The target is a bacterial polyketide cyclase with the sequence: MKSYEVHRHIEAEPAVVWAALTDSDRLIAADTGIQRIDGRMELGDTFTLWSEAVPGRGFKTRVTLREAPLRMVWEGGLPAGLFRGVRSFTLTPSAGGTDFVMREEFTGPMLALIWRNMPDLQPHFDTFAEGLGRTTEATR

The starting design is a 68-residue minibinder with the sequence: RRRYTPEEEREFALDLLEEFGNDLPDPGDPDFDPERFERAVERFERRYERGLDVPVGEILRRAAERVA

In silico complex, binder last:
């Protein structure tokens, strides 16, 4: 298993963070590293995601859990569990705002082949959390 | 026999994810087309397997059969 995770305390209430997290146009505008989203982020929907992590390539993912305003899960990869990426977003109320966690776990028998020469995703996770925090906290 | 560079292996992995993760219906889905899947596997084998140490086409075929 390979995984990445970012934590950030965001000085905004969970519903405010959730509204930004689930608004594609806002994510793109907020310098989260998200470049394009084609599709909807409703439970059971698929969408295609372009990010700065892999410029020029879109990857289809499916929303497999959506519990507003606290939790969402995206799943993508290869068929039959050969490779599977599960990205989770968790918003926990805490003093002064929200504890945000974004985590992605990669699994499957082809993981080693696929990941052998992939770049480190941690900076892209950090950028996402930073952008989300900025767009949901005070303006300017 | 020619081995792929790290960059070529990365492009292989990205192409694999795009073709079999995005473009084709999953085995087991109602709109899965076995002939379209097999043609995609054959194209992928011609393009990539010479430089890899893993039989990706066989792996894809077995996974599809297990679901069907």
């Amino acid at each position: 298993m390979k995984s990445y995770e970012v934590h950030r305390h965001i000085e905004a209430e969970p519903a405010v963070v959730w509204a930004a997290l689930t608004d594609s146009d806002r994510l793109i505008a907020a310098d989260t590293g998200i470049q394009r989203i084609d599709g909807r982020m409703e439970l059971g929907d698929t969408f295609t995601l372009w990010s700065e992590a892999v410029p020029g390539r879109g990857f289809k993912t499916r929303v497999t859990l959506r519990e507003a305003p606290l939790r969402m899960v995206w799943e993508g990869g290869l068929p039959a569990g050969l490779f599977r990426g599960v990205r989770s977003f968790t918003l926990t109320p805490s003093a002064g705002g929200t504890d945000f966690v974004m985590r992605e776990e990669f699994t499957g028998p082809m993981l080693a082949l696929i990941w052998r020469n992939m770049p480190d995703l941690q900076p892209h996770f950090d950028t996402f959390a930073e952008g989300l925090g900025r767009t949901t906290e005070a303006t300017r | 026999r020619r081995r792929y560079t790290p960059e070529e292996e990365r492009e292989f992995a990205l192409d694999l994810l795009e073709e079999f993760g995005n473009d084709l219906p999953d085995p087991g889905d109602p709109d899965f087309d076995p002939e379209r899947f097999e043609r995609a596997v054959e194209r992928f084998e011609r393009r990539y397997e010479r430089g890899l140490d893993v039989p990706v086409g066989e792996i894809l075929r077995r996974a599809a059969e297990r679901v069907a």

The site combines a hydrophobic patch, including target Phe59, Leu78, Pro79, Leu82, Phe83, Met110, Leu113 and Ile114, with polar groups at Arg57, Arg116, Asn117 and the strand backbone of Gly58 and Lys60. The binder meets it mainly through helix 1, supported by helix 3 and loop residues.

All structures and effects on binding described here are computed estimates, untested by experiment. Each mutant is made from, and compared with, the best design so far, called the template, which changes only when a mutation is kept.

## Y4M

Replacing binder Tyr4 with methionine is expected to enhance affinity, and the mutation is kept. Neither side chain makes lasting contact with the target from this N-terminal loop. Elsewhere, binder Leu16 and Leu60 come to rest against target Met110, so the benefit may be indirect.

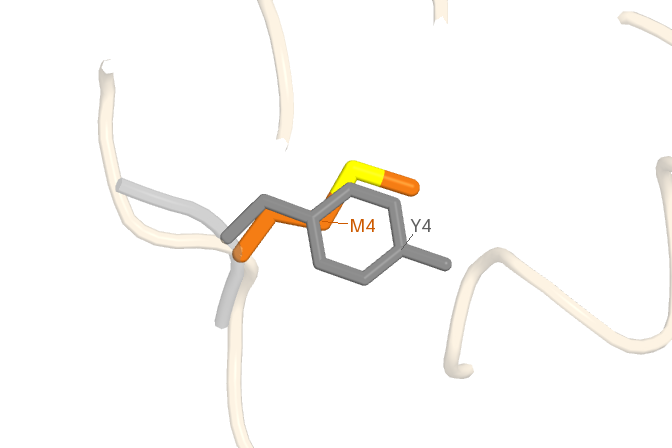
Y4M is shown with the old side chain in gray and the new in orange; target residues, blue in close-ups, are too distant to appear. In every panel, a dashed line is a polar contact in that particular model; the text follows the consensus of the predictions, so the two can differ.

## E18L

In helix 1, E18L is expected to reduce affinity. Glu18 forms a salt bridge with target Arg57, whereas leucine lies against Arg57 and Phe59, which binder Leu14 now also reaches. Binder Leu16 leaves target Met110, and binder Asp53 loses its salt bridge to Arg116. These secondary losses may matter more than the local exchange.

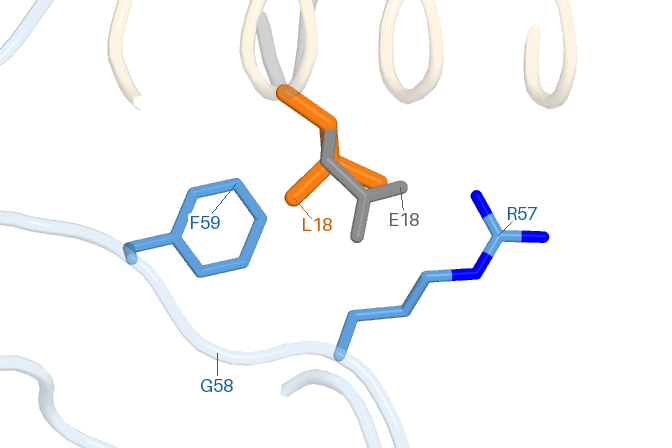
E18L is shown with target Arg57, Gly58 and Phe59.

## E9I

A large reduction in affinity is expected from E9I, also in helix 1. Glu9 pairs with target Arg116, hydrogen-bonds to Asn117 and lies against Leu113 and Asn117. The mutant cannot be placed reliably on the target, plausibly because isoleucine supplies neither charge nor a hydrogen-bonding side chain.

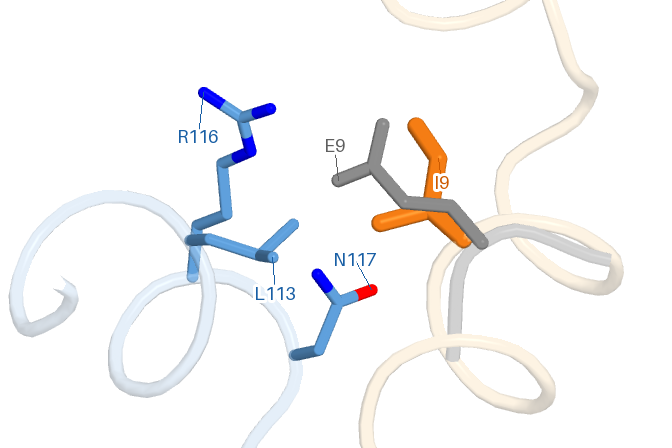
E9I is overlaid on the template's pose beside target Leu113, Arg116 and Asn117.

## L52F

The loop mutation L52F is expected to reduce affinity sharply. Leu52 only grazes target Leu113 and Arg116, and phenylalanine finds no stable partner. Binder Asp53, Val54 and Ile59 lose their respective contacts with target Arg116, Leu113 and Met110, suggesting that the larger ring disturbs the loop and adjoining helix.

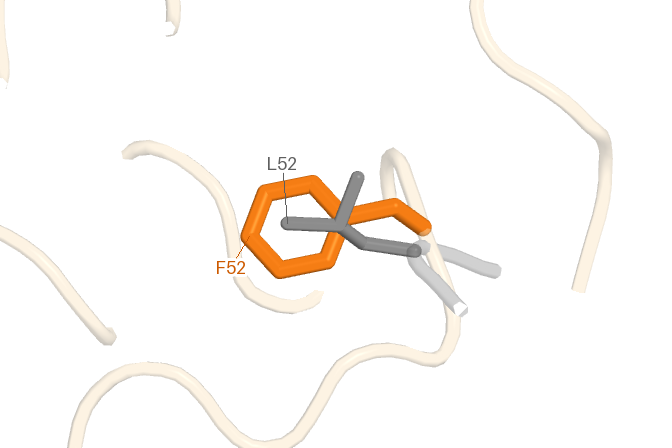
L52F is shown with the template overlaid on the mutant's pose and no target residue in range.

## F37W

F37W, in helix 2, is expected to enhance affinity and joins Y4M in the template. Phe37 has no persistent target contact, but tryptophan reaches target Pro79, already contacted by binder Asp26 and Pro27. Proline rings sit well against aromatic faces, and the larger indole probably closes a gap.

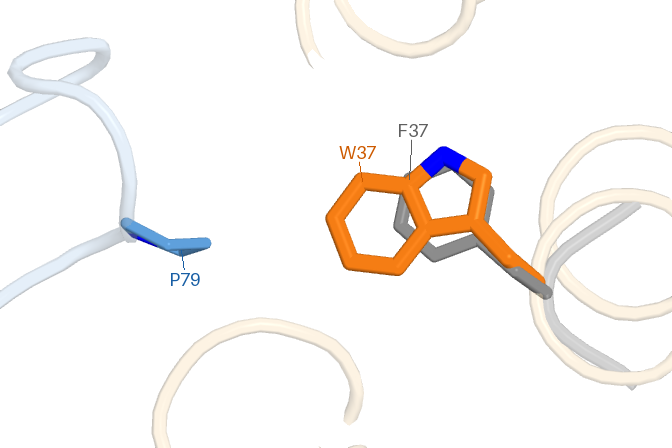
F37W is shown with target Pro79.

## I59L

Enhanced affinity is expected from I59L in helix 3, which is carried forward. Leucine preserves isoleucine's contacts with target Leu82 and Met110 and adds Pro109. Meanwhile, Met110 gains binder Val54 as a partner and loses close contact with Leu16. Since the two side chains are isomers, the benefit probably reflects shape, perhaps aided by leucine's preference for helices.

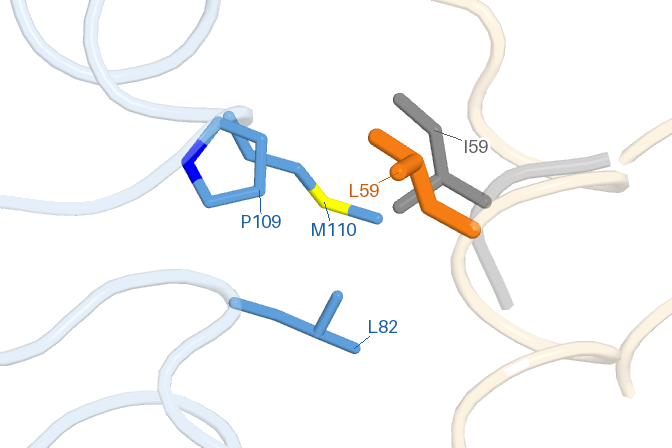
I59L is shown with target Leu82, Pro109 and Met110.

## E9D

Shortening binder Glu9 to aspartate is expected to reduce affinity. The salt bridge to target Arg116 survives, but the hydrogen bond to Asn117 and the packing against Leu113 and Asn117 disappear. Binder Ala13 also shifts from Asn117 to Ile114. Charge alone therefore seems insufficient without glutamate's reach.

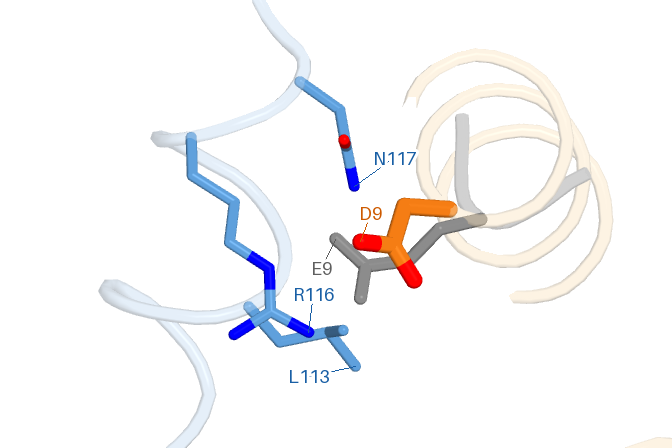
E9D is shown with target Leu113, Arg116 and Asn117.

## D15F

With D15F in helix 1, expected affinity falls steeply. Asp15 forms a salt bridge with target Arg57, while phenylalanine holds no steady contact. The binder shifts, breaking the bridge from its Glu11 to Arg57 and loosening Glu9 from Leu113 and Asn117. Asp15 may thus help position the whole helix.

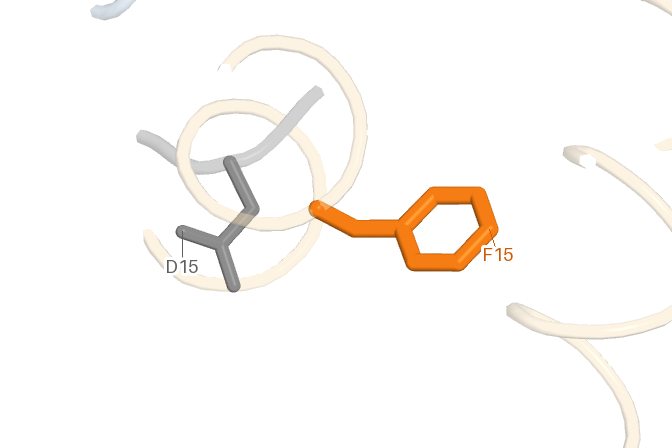
D15F is shown with the template overlaid on the mutant's pose and no target residue in range.

## F20I

F20I, further along helix 1, is expected to reduce affinity greatly. Phe20 only brushes target Leu78 and Pro79, and isoleucine packs more definitely against both, so the contacts do not explain the result. The aromatic ring may support the binder's own fold.

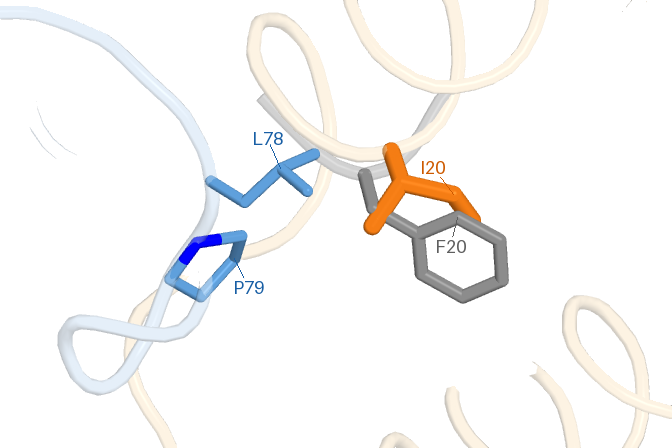
F20I is shown with target Leu78 and Pro79.

## N22G

Exchanging Asn22 of helix 1 for glycine is expected to reduce affinity severely. Asn22 hydrogen-bonds to the backbone of target Gly58 and Lys60, and also engages Lys60 through its own backbone and by packing. No dependable binding mode emerges for the mutant. Glycine probably leaves the target strand without a side-chain partner and may also loosen the helix.

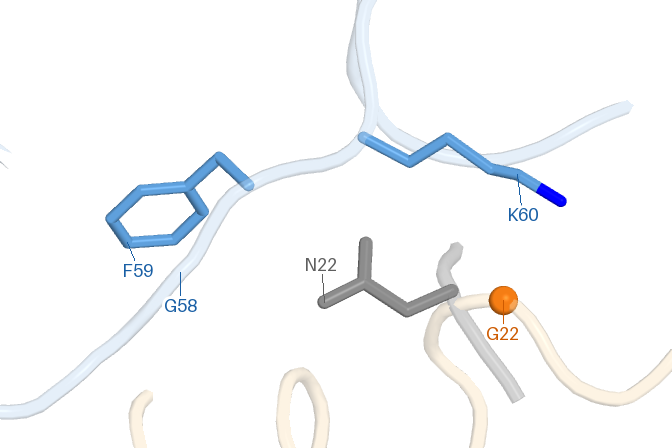
N22G is overlaid on the template's pose beside target Gly58, Phe59 and Lys60.

## L16K

A large loss of affinity is expected for L16K in helix 1. Leu16 makes only glancing contact with target Leu78, Met110 and Leu113, yet the mutant's placement becomes uncertain. These neighbors are all nonpolar, so the likely cost is burying a charge without a partner.

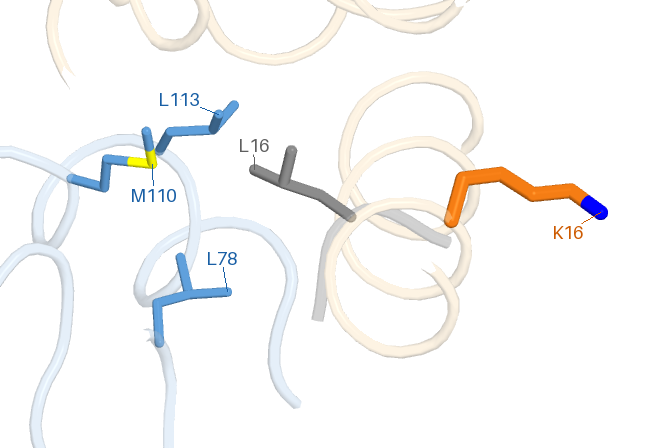
L16K is overlaid on the template's pose beside target Leu78, Met110 and Leu113.

## L60I

In helix 3, L60I is expected to reduce affinity strongly. Isoleucine retains leucine's contact with target Met110 and adds Leu82, while binder Val54 loses Met110. This exchange hardly accounts for so large an effect; branching next to the backbone may fit poorly in this helix.

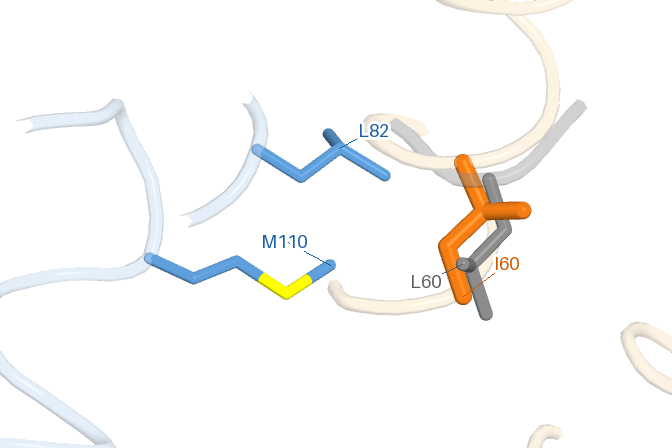
L60I is shown with target Leu82 and Met110.

## E18L with Trp37 and Leu59

On the current template, E18L is expected to leave affinity about unchanged, and it is not kept. The salt bridge to target Arg57 gives way to packing of binder Leu18 and Leu14 against target Phe59. This time the bridge from binder Asp53 survives, and Leu16 has no close Met110 contact to lose, which may explain the milder result.

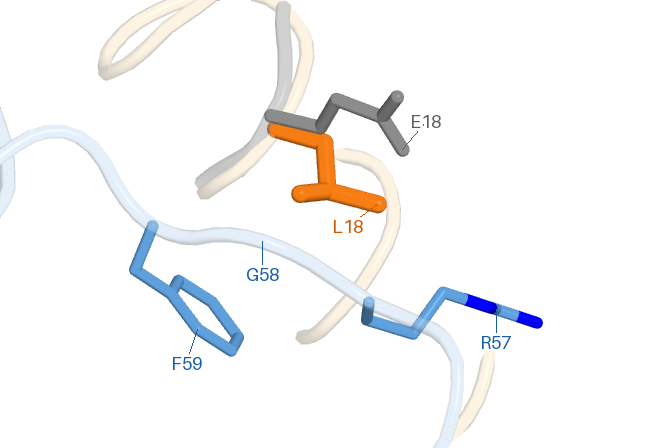
E18L is shown on the current template with target Arg57, Gly58 and Phe59.

## E9N

Reduced affinity is expected when binder Glu9 becomes asparagine. The shorter, neutral amide touches target Arg116 and Asn117 but lacks glutamate's salt bridge, hydrogen bond and Leu113 contact. Binder Arg10 also loses its backbone hydrogen bond with Asn117, and Ala13 moves from Asn117 to Ile114. Simple contact apparently cannot replace these polar interactions.

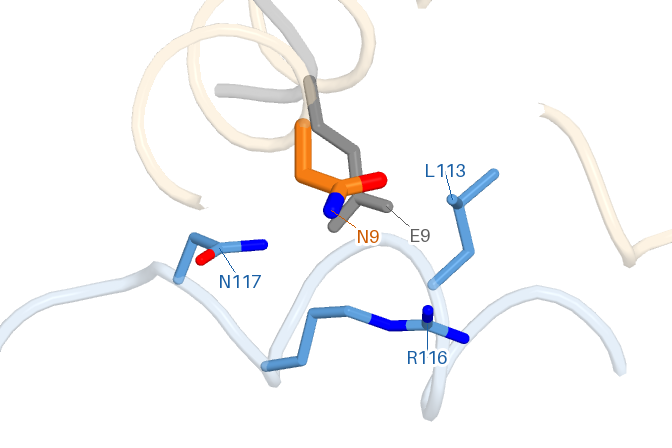
E9N is shown with target Leu113, Arg116 and Asn117.

## R66W

Near the end of helix 3, R66W is expected to reduce affinity sharply. Arg66 scarcely reaches target Ala80, and the mutant has no reliable bound arrangement. So marginal a contact does not explain the loss, although a bulky aromatic group may be ill suited to this peripheral position.

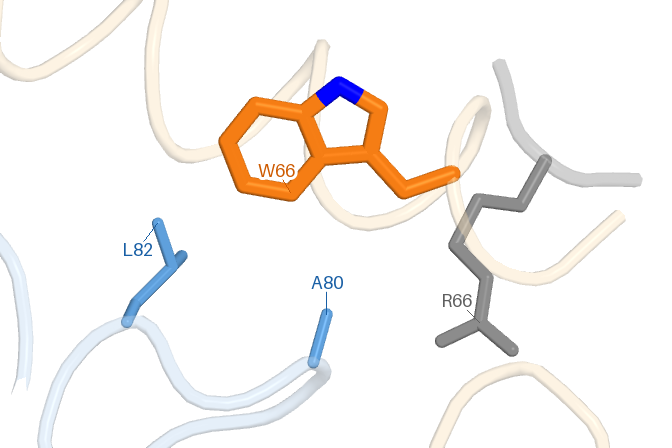
R66W is shown with target Ala80 and Leu82.

## L60Q

Expected affinity drops greatly with L60Q. Binder Leu60 rests against target Met110, whereas the glutamine mutant cannot be positioned with confidence. A polar amide probably suits this hydrophobic contact poorly. Together with L60I, this suggests that both nonpolar character and shape matter here.

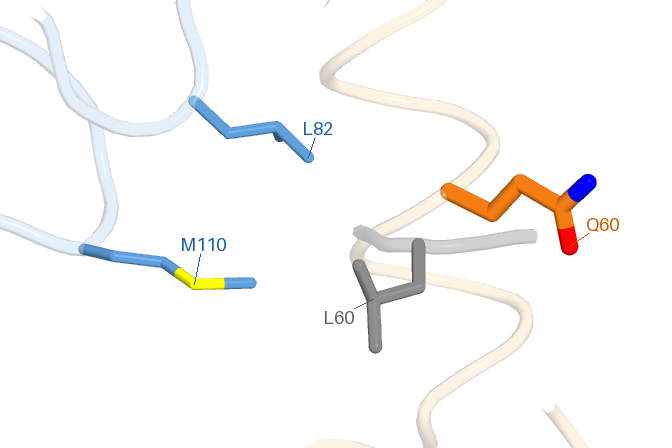
L60Q is overlaid on the template's pose beside target Leu82 and Met110.

## E9L

Leucine in place of binder Glu9 is expected to reduce affinity severely. It preserves packing against target Leu113 and Asn117 but loses the salt bridge and hydrogen bond. Binder Arg10 and Asp53 also lose their polar links to Asn117 and Arg116, respectively, and Ala13 trades Asn117 for Ile114. Both hydrophobic replacements show larger predicted losses than the polar ones, suggesting that polarity is central here.

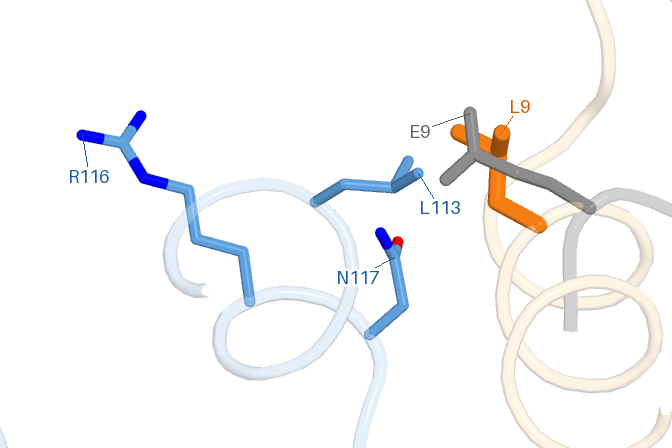
E9L is shown with target Leu113, Arg116 and Asn117.

## R66Y

A steep reduction in affinity is expected from R66Y. As with tryptophan, no convincing complex emerges, and the faint contact between binder Arg66 and target Ala80 offers no explanation. Arginine may instead contribute to the binder's helix stability or charge balance.

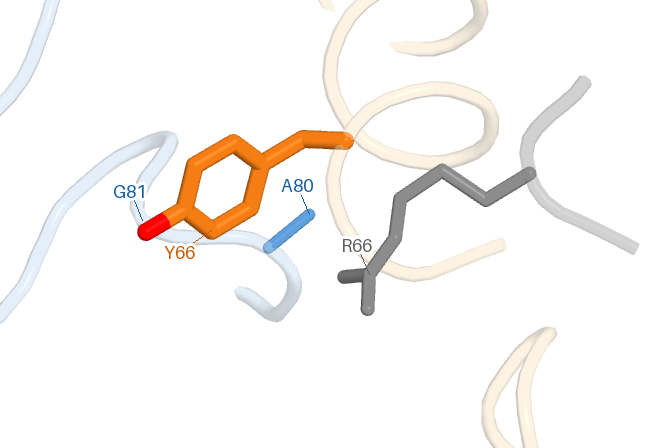
R66Y is overlaid on the template's pose beside target Ala80 and Gly81.

## The resulting design and the target's preferences

The best design carries Y4M, F37W and I59L, which together are expected to enhance affinity greatly over the start. Its sequence is: RRRMTPEEEREFALDLLEEFGNDLPDPGDPDFDPERWERAVERFERRYERGLDVPVGELLRRAAERVA

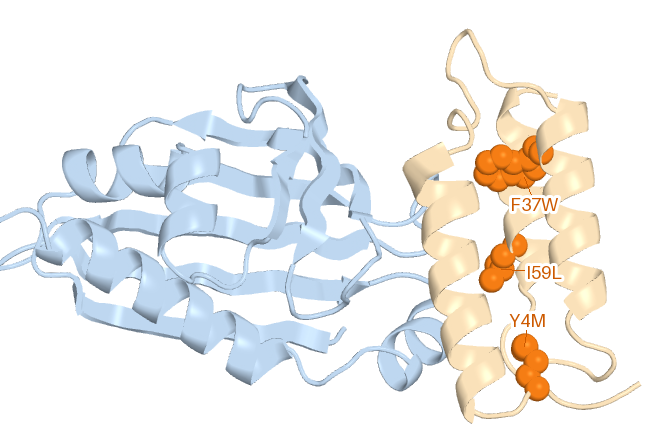
The final complex shows the target in pale blue, the binder in pale orange, and the side chains introduced by Y4M, F37W and I59L as orange spheres.

The predictions favor a hydrophobic center held by precise polar contacts. On helix 1, they favor glutamate at position 9 for target Arg116 and Asn117, and asparagine at 22 for the target strand. Binder Glu11, Asp15 and Glu18 surround target Arg57, with Asp15 appearing important and Glu18 replaceable on one template. Binder Leu17, never varied, lies against target Phe59, Leu78, Phe83 and Ile114.

Elsewhere on the binder, the models favor tryptophan at 37 against target Pro79, and leucine over isoleucine at 59 and 60 around target Met110. Methionine at 4 is favored without direct contact.

The predictions argue against shortening or neutralizing Glu9, removing the polar groups of Asp15 or Asn22, placing charge at 16 or polarity at 60, and introducing aromatic rings at 52 or 66. They also favor retaining Phe20, a reminder that a residue with little target contact is not necessarily free to change.